The target was an integrase catalytic domain-containing protein from Actinomycetes. Its binding site comprised a helix, the strand that follows it and the neighboring loops, a surface mixing hydrophobic side chains, charged groups and exposed backbone.

Target sequence: MISERPAEVEDRAVPGHWEGDLLMGRRQTAIGTLVERHTRYVMLFPLPDGNTAEAVRNQLAETVQRLPDHLWQSLTWDQGKEMAQHVQFSIDTGVDVYFCDPRSPWQRGSNENTNGLLRQYFPKGTDMSKLTQADLDQAAYSLNTRPRQTLSWMTPSDKLAEALR

Starting minibinder, 75 residues: SRERRRRELTGQLQHRIDIIDGLAERAEIAGARFRASGSDADRRVKEAYEFAYFEYSYGAVPDMNRKARELHALQ

A model of the two together, with the target as the first chain:
């Protein structure tokens, strides 16, 4: 019984498993956030035209192309209408999509921690629709080069480099 | 054939998507009704449709992922 724990109990030890969420700003504007669970590596994407299912699908697909395919095994997302096109996203990219069980709120831990750090760069009153990919990459770079206690004081970029070797 | 398999997978995925979309629409309608009334009865209907949507979607995920991966590989 205990010896047959599900593979997801071990998925933090294996790269390729991402958590995704929206970071909300002023007047319902948002950016997308992605955190790789093993490395804590952060990727951000803009939503200048809103957070419709189509906009999120397109930006997610574009973002997946920025890293090698084998680093994109799964994406777990908090349930919401912004992910209504998740099947087409999976067809387009080959990435599995999972949703958080509403009965298990602890499943969102990695992305909630990262969203808290992102508030230093994007306070709640920020108009997210004005943020460009370059603006978001600057913030992501800052987080990805920050030593993390949970990574034995390595950076997320260091951990990602290990996963690529 | 690859073309026949692609049509089969697309149809099976579309069937699941249609069910999910139907449940999402019912949840949206119930949500609008609750926002208009504020009543506990309407809140319970909204929550029932949201629960049905989540349960079906969650249960369908492994099958939809498997089919989407196969379809991706066939393209």
């Amino acid at each position: 019984m205990i010896s047959e724990r599900p593979a997801e109990v071990e998925d933090r030890a294996v790269p390729g498993h991402w958590e995704g969420d929206l970071l909300m700003g002023r007047r319902q504007t948002a950016i997308g956030t992605l955190v790789e669970r093993h490395t804590r590596y952060v990727m951000l994407f803009p939503l200048p035209d809103g957070n419709t299912a189509e906009a999120v699908r397109n930006q997610l697909a574009e973002t997946v192309q920025r890293l090698p395919d084998h680093l994109w095994q799964s994406l777990t997302w908090d349930q919401g209408k912004e992910m209504a096109q998740h099947v087409q996203f999976s067809i387009d990219t080959g990435v599995d999509v999972y949703f958080c069980d509403p009965r298990s709120p602890w499943q969102r831990g990695s992305n909630e921690n990262t969203n808290g750090l992102l508030r230093q760069y994007f306070p709640k009153g920020t108009d997210m629709s004005k943020l460009t990919q370059a603006d978001l990459d600057q913030a992501a770079y800052s987080l990805n080069t920050r030593p993390r206690q949970t990574l034995s004081w390595m950076t997320p970029s260091d951990k990602l480099a290990e996963a690529l070797r | 054939s690859r073309e026949r398999r692609r049509r089969e997978l697309t149809g099976q995925l579309q069937h699941r998507i249609d069910i999910i979309d139907g449940l999402a629409e019912r949840a949206e309608i119930a949500g609008a009704r609750f926002r208009a009334s504020g009543s506990d009865a309407d809140r319970r209907v909204k929550e029932a449709y949201e629960f049905a949507y989540f349960e079906y979607s969650y249960g369908a995920v492994p099958d939809m992922n498997r089919k989407a991966r196969e379809l991706h590989a066939l393209q």

All structures and binding outcomes described here were predictions, with no measurements behind them.

At the start, binder helix 1 placed Leu13 against target Val87 and Ile91, and Ile17 against target Val87. Helix 2 supplied the rest of the interface, from Phe54 and Glu55, beside target Gln79 and Arg103, to Leu71 and His72, beside target Ile91. Each candidate was made by mutating the best binder so far, called the parent.

The Glu28Gly variant was predicted to lose much of its affinity for the target. Binder Glu28, in helix 1, had no lasting target contact, and the variant could not be placed reliably, so contacts did not explain the loss. Glycine's flexibility may have destabilized the helix.

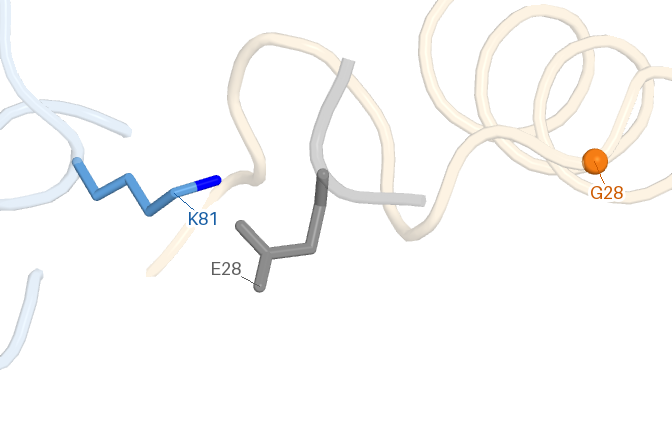
Glu28Gly overlaid on the parent's pose, with the old side chain in gray, the new residue in orange and target Lys81 in blue. The close-ups each come from a single predicted structure, whose polar contacts are dashed; some don't hold up in repeat predictions, and the text doesn't count them.

Ala68Met was examined next, and modelled binding was greatly diminished. Binder Ala68, in helix 2, had nestled against target Ser90 and Ile91; with methionine, no dependable complex emerged. The helices probably approached too closely there to admit a long side chain.

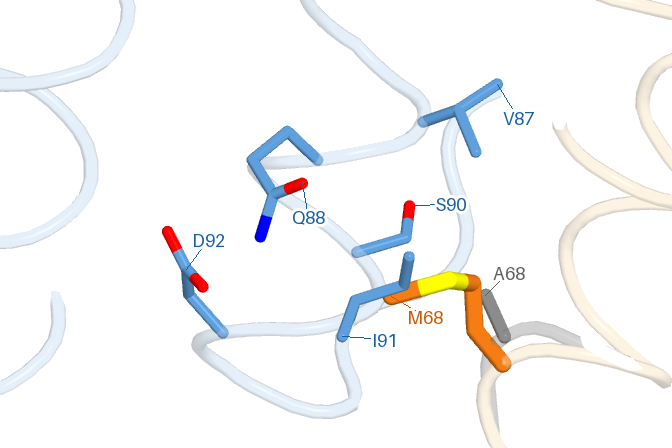
Ala68Met overlaid on the parent's pose, near target Val87, Ser90 and Ile91.

With Asn65Leu in place, the binder was predicted to underperform the parent by a wide margin. Binder Asn65 had rested on target Asp96 and hydrogen-bonded to the backbone of target Val97. Leucine is similar in size but lacks the amide needed for that bond, which may explain why the variant's placement became uncertain.

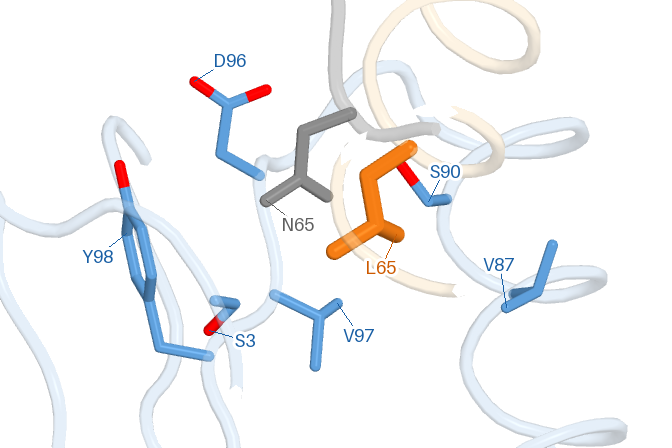
Asn65Leu with target Ser90, Asp96, Val97 and Tyr98.

Relative to the parent, Leu71Phe seemed to strongly disfavor complex formation in the model. Binder Leu71 had leaned on target Ile91, whereas the variant had no well-defined bound position. Hydrophobicity alone was apparently insufficient, perhaps because a broad, rigid ring fitted the space poorly.

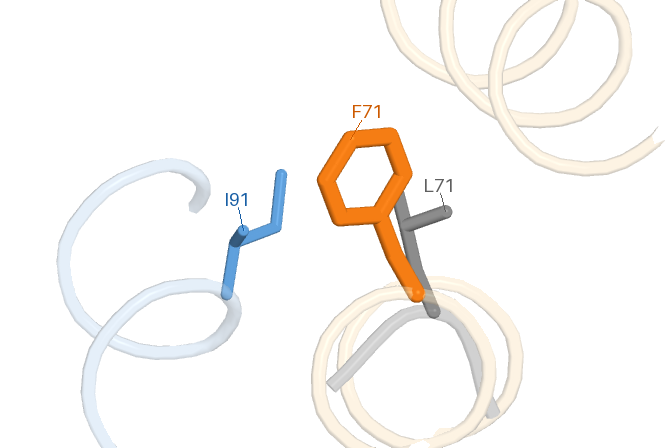
Leu71Phe beside target Ile91.

Asn65Leu + His72Leu likely made a far looser binder than the parent, according to the prediction. Like Asn65, binder His72 had hydrogen-bonded to target backbone, in its case at Ile91, while lying against target Thr93 and Gly94. Neither leucine side chain could make such a bond, and no trustworthy arrangement was found. Since Asn65Leu was already damaging alone, the cost of His72Leu remained unknown.

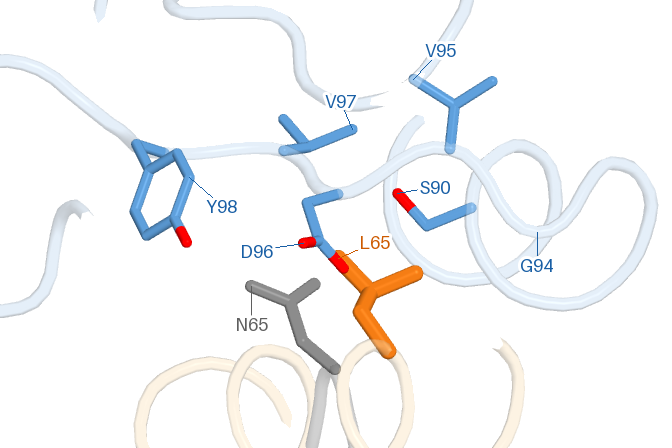
The Asn65Leu mutation of this pair, with target Gly94, Asp96 and Val97.

The Ala68Asp + Leu71Gly variant was expected to lose a great deal of affinity. Both original residues had touched target Ile91, and the new contacts could not be assigned with confidence. Aspartate put a charge at a close, partly hydrophobic contact, while glycine removed a packing side chain and could have loosened helix 2. Either might have sufficed.

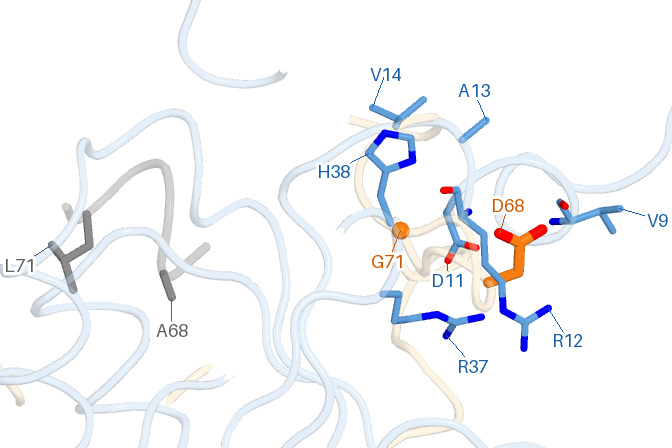
Ala68Asp + Leu71Gly overlaid on the parent's pose, with target residues including Asp11, Arg12, Arg37 and His38.

Ala24Tyr + Glu55Asp was examined, and predicted binding was enhanced. In binder helix 1, Ala24 had made no consistent contact, but tyrosine reached target Lys81. In helix 2, the shorter Asp55 preserved the salt bridge to target Arg103. Binder Phe51 also gained packing against target Pro102 and Arg103, and binder Tyr58 against target Cys100. Wider coverage of the target loops plausibly helped, though neither mutation could be credited alone. This candidate became the parent.

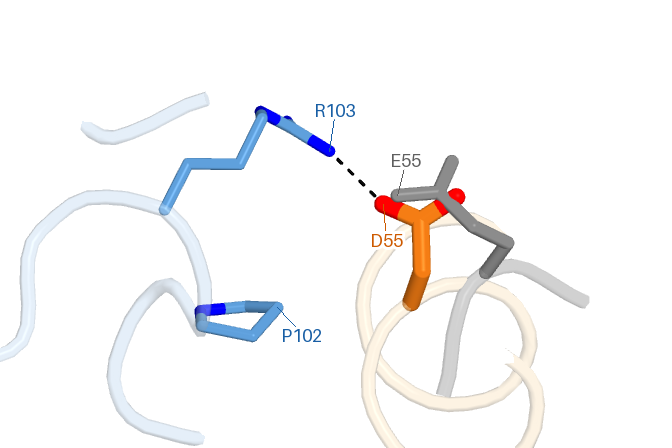
The Glu55Asp mutation of this pair, with target Pro102 and Arg103.

With Arg69Glu in place, the modelled binder fell far short of the parent. Binder Arg69, in helix 2, had formed a salt bridge with target Asp96, and the variant found no convincing position on the target. Reversing the charge presumably turned attraction into repulsion.

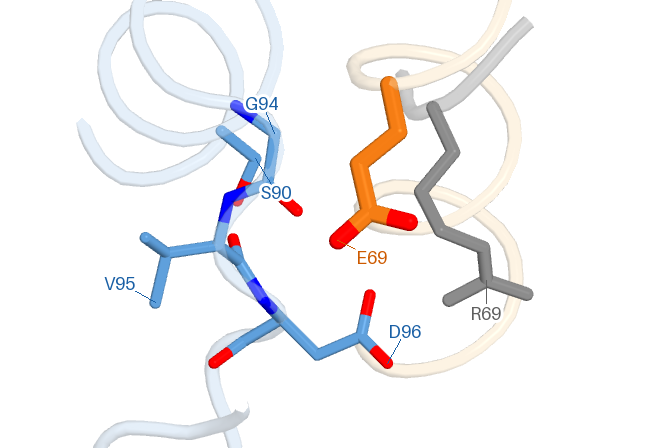
Arg69Glu overlaid on the parent's pose, near target Gly94, Val95 and Asp96.

Relative to the parent, Tyr53His was predicted to favor complex formation. Binder Tyr53, in helix 2, had only grazed target Gln79 and Gly80, whereas histidine packed against Gln79 and hydrogen-bonded to it. The binder shifted, bringing its Ile17 onto target Met83 and Ala84 and its Ile20 onto Met83, while its Phe54 and Tyr58 gave up some packing. The smaller ring may have let helix 1 settle closer. His53 was carried forward.

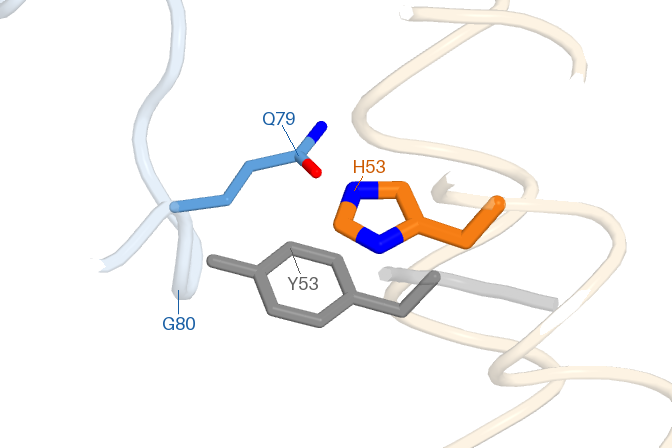
Tyr53His beside target Gln79 and Gly80.

Ser57Leu made the binder tighter than the parent in the prediction. Binder Ser57, in helix 2, had hydrogen-bonded to target Gln79; leucine instead lay against target Met83 and Phe99. Covering these hydrophobic side chains probably outweighed the lost bond. Polar contacts also rearranged: binder His53 left target Gln79 for the backbone of Gly80, binder Tyr24 bonded to target Gln79, and binder Asp21 bonded to the backbone of target Glu82. This candidate became the parent.

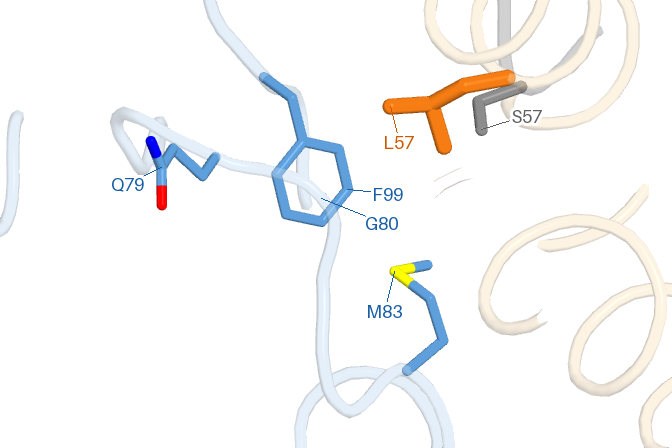
Ser57Leu with target Gln79, Gly80, Met83 and Phe99.

The Leu13Tyr + Asp21Ile variant was computed to suffer a large loss of affinity. In helix 1, Tyr13 kept leucine's contact with target Val87. Binder Asp21, however, had hydrogen-bonded to the backbone of target Glu82 and Met83, and isoleucine held no stable contact. Aspartate suits the exposed backbone amides where a helix begins, so its removal was a plausible cause, although the added bulk of Tyr13 could have contributed.

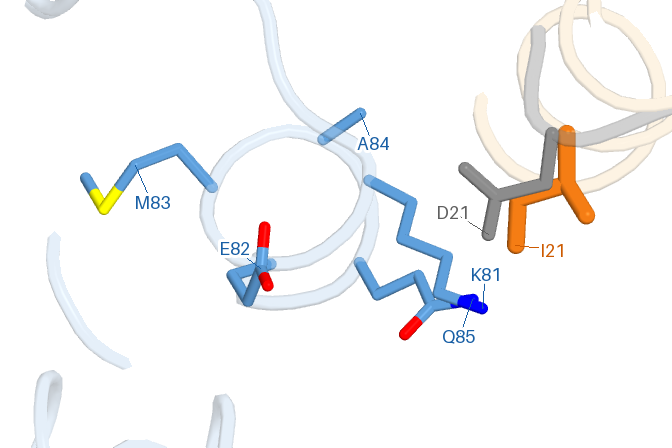
The Asp21Ile mutation of this pair, with target Lys81 through Gln85.

When Gln75Arg was examined, predicted binding was essentially unaffected. The binder's terminal glutamine had brushed target Ile91, and arginine made only glancing contact with target Ile91 and Asp92. A mobile chain end probably gained little from a nearby opposite charge. The parent was retained.

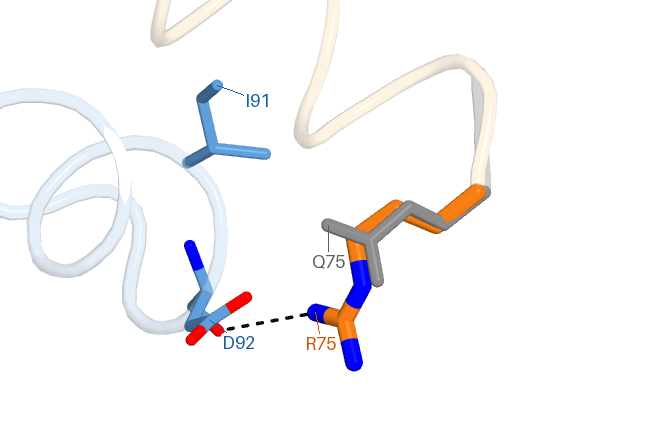
Gln75Arg near target Ile91 and Asp92.

With His53Tyr + Asp55Glu in place, the binder was predicted to underperform the parent. Both mutations restored starting residues. Tyr53 kept the hydrogen bond to the backbone of target Gly80 but lost histidine's packing there, and Glu55 no longer held target Arg103. The result agreed with the earlier preference for histidine. Glutamate had bridged to Arg103 in the starting design, so its fit probably depended on the binder's position, and its share of the loss was unresolved.

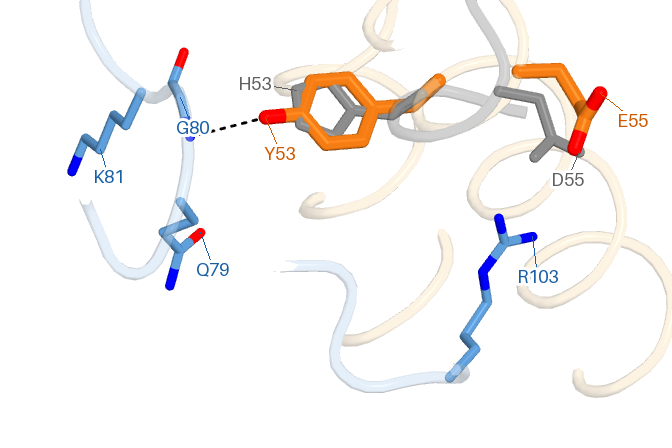
His53Tyr + Asp55Glu with target Gln79, Gly80, Lys81 and Arg103.

Relative to the parent, Leu57Pro strongly disfavored the modelled complex. Leucine's contacts with target Met83 and Phe99 gave way to a proline contact with target Met1, and binder Ile17 and Ile20 also came off Met83. Proline lacks the backbone hydrogen a helix needs, so it likely distorted helix 2 as well as uncovering the hydrophobic patch.

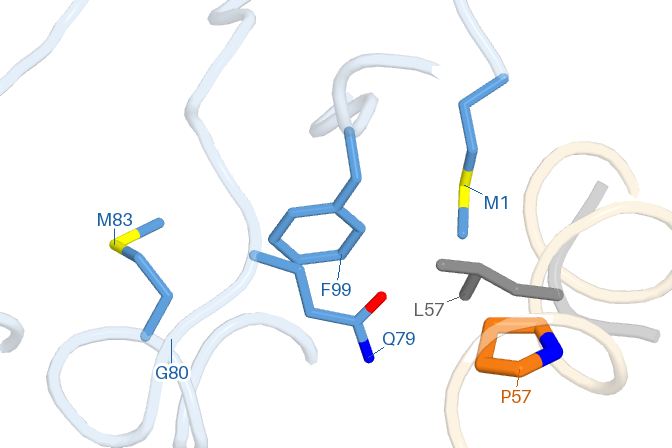
Leu57Pro with target Met1, Met83 and Phe99.

Ile17Leu + Tyr58Lys was expected to make a looser binder than the parent. Binder Leu17 still touched target Met83, Ala84 and Val87, but nearby binder Asp21 lost its bonds to the target backbone. Binder Tyr58 had packed against target Met1 and Glu4 and hydrogen-bonded to Ser3 and Glu4, whereas lysine merely skimmed the latter pair. Either altered branching in helix 1 or loss of the ring in helix 2 could have been responsible.

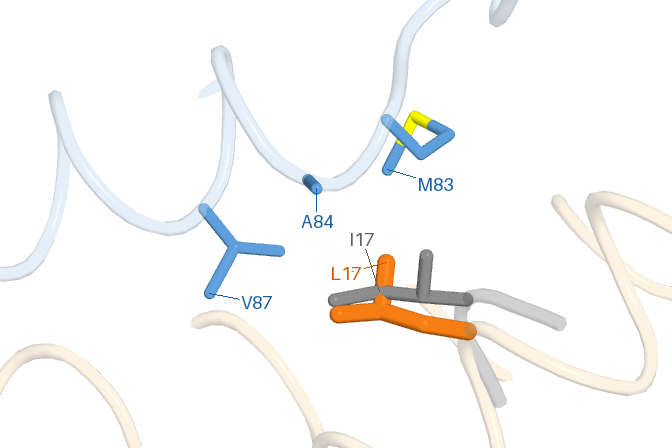
The Ile17Leu mutation of this pair, with target Met83, Ala84 and Val87.

The Phe51Arg + Phe54Trp variant was predicted to keep roughly the parent's affinity. Binder Phe51 had rested on target Arg103, which the like-charged arginine scarcely reached, and the salt bridge from binder Asp55 disappeared. Trp54 kept phenylalanine's contacts with target Cys100, Asp101 and Pro102, exchanging Met1 for Phe99. The larger ring may have offset the losses, or those contacts may have mattered little. Neither mutation was kept.

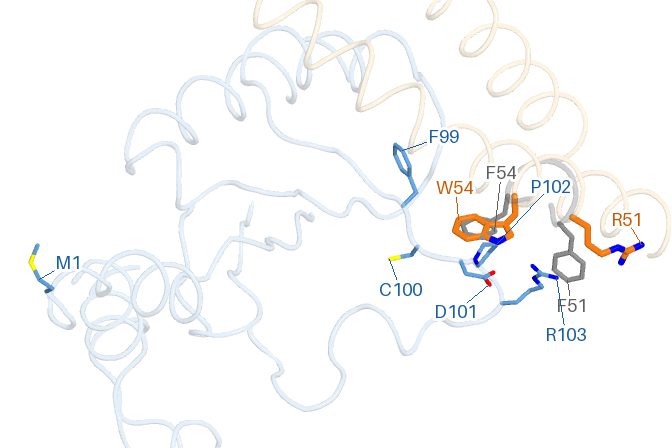
Phe51Arg + Phe54Trp with target Met1 and Phe99 through Arg103.

Val61Ile was examined, and computed binding was about the same. Binder Val61, in helix 2, had touched target Met1, Tyr98 and Phe99, and isoleucine retained the aromatic partners. The site seemed to tolerate a slightly larger branched side chain without rewarding it, and valine stayed.

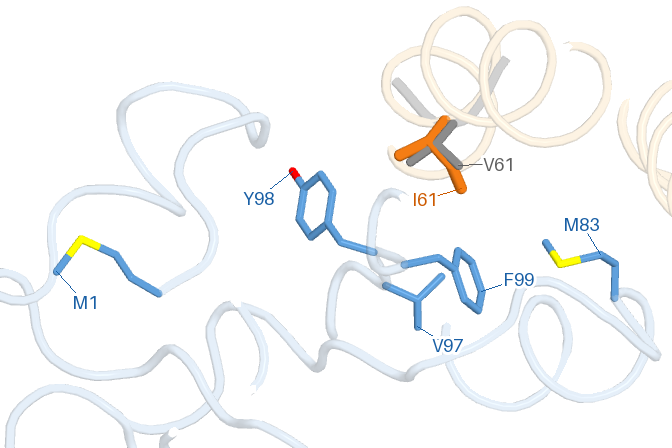
Val61Ile with target Met1, Tyr98 and Phe99.

With Tyr24Ile + Tyr58Asp in place, the binder appeared to roughly match the parent in the prediction. Ile24 lost tyrosine's contacts with target Gln79 and Lys81, and Asp58 hardly met target Ser3 and Glu4. Meanwhile, binder Glu28 gained a salt bridge to target Lys81, and binder His72 a hydrogen bond to the backbone of target Asp92. These may have compensated, and neither tyrosine looked indispensable. The parent remained unchanged.

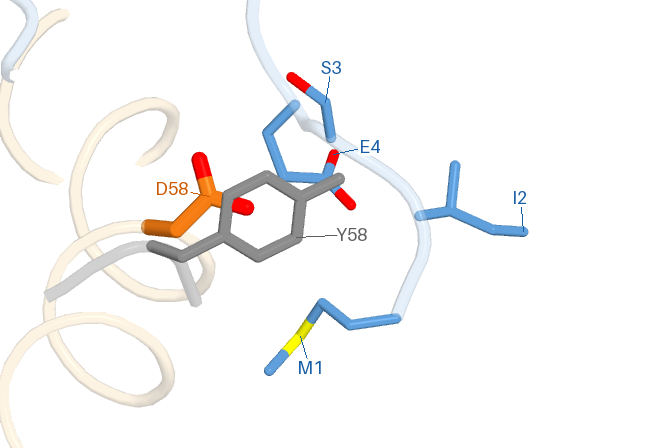
The Tyr58Asp mutation of this pair, with target Met1 through Glu4.

Asp55Pro was predicted to make a much looser binder than the parent. The salt bridge to target Arg103 vanished, proline made no regular contact, and binder Ile17 and Ile20 withdrew from target Met83. Because an earlier candidate had lost that bridge at no net cost, distortion of helix 2 was the likelier explanation.

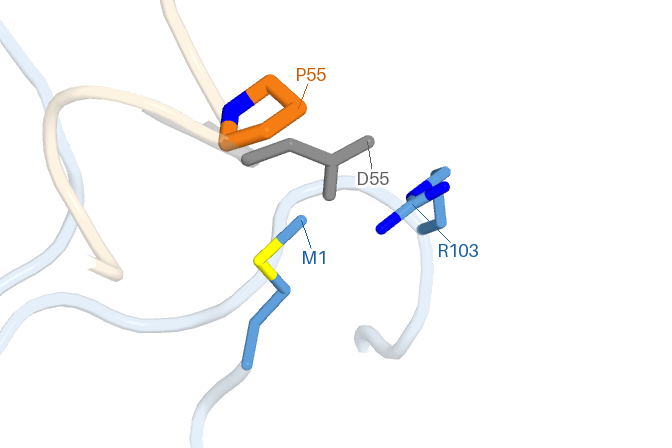
Asp55Pro with target Met1 and Arg103.

The best design overall carried Ala24Tyr + Tyr53His + Glu55Asp + Ser57Leu. It ranked far above the start in predicted binding, and its interface was modelled with confidence.

Final sequence: SRERRRRELTGQLQHRIDIIDGLYERAEIAGARFRASGSDADRRVKEAYEFAHFDYLYGAVPDMNRKARELHALQ

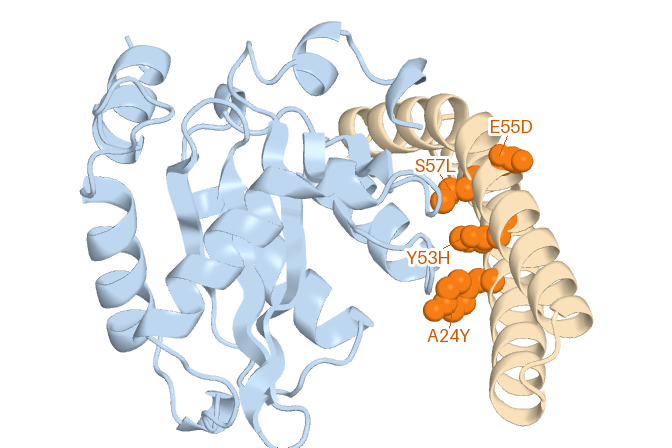
The whole final complex, with the target in pale blue, the binder in pale orange and the side chains that differ from the start as orange spheres.

Taken together, the predictions favored a hydrophobic center bordered by hydrogen bonds to the target backbone. Leucine at binder position 57 covered target Met83 and Phe99, alongside binder Leu13, Ile17 and Ile20 on the target helix and valine or isoleucine at 61 on target Tyr98 and Phe99. On one side, the models preferred histidine at 53 against target Gly80 and, on less direct evidence, aspartate at 21 against the backbone of target Glu82 and Met83. On the other, they favored asparagine at 65 for the backbone of target Val97, arginine at 69 opposite target Asp96, and a small alanine at 68 with leucine at 71 against target Ile91. Binder His72 added backbone bonding there, though its value was never isolated.

Binder positions 24, 51, 54, 58 and 75 appeared more adaptable, mostly on the evidence of paired mutations. The predictions argued against adding bulk at 68 or 71, replacing backbone-bonding side chains with hydrophobic ones, placing a negative charge opposite target Asp96, and putting glycine or proline into the helices, even at a position with no steady hold on the target.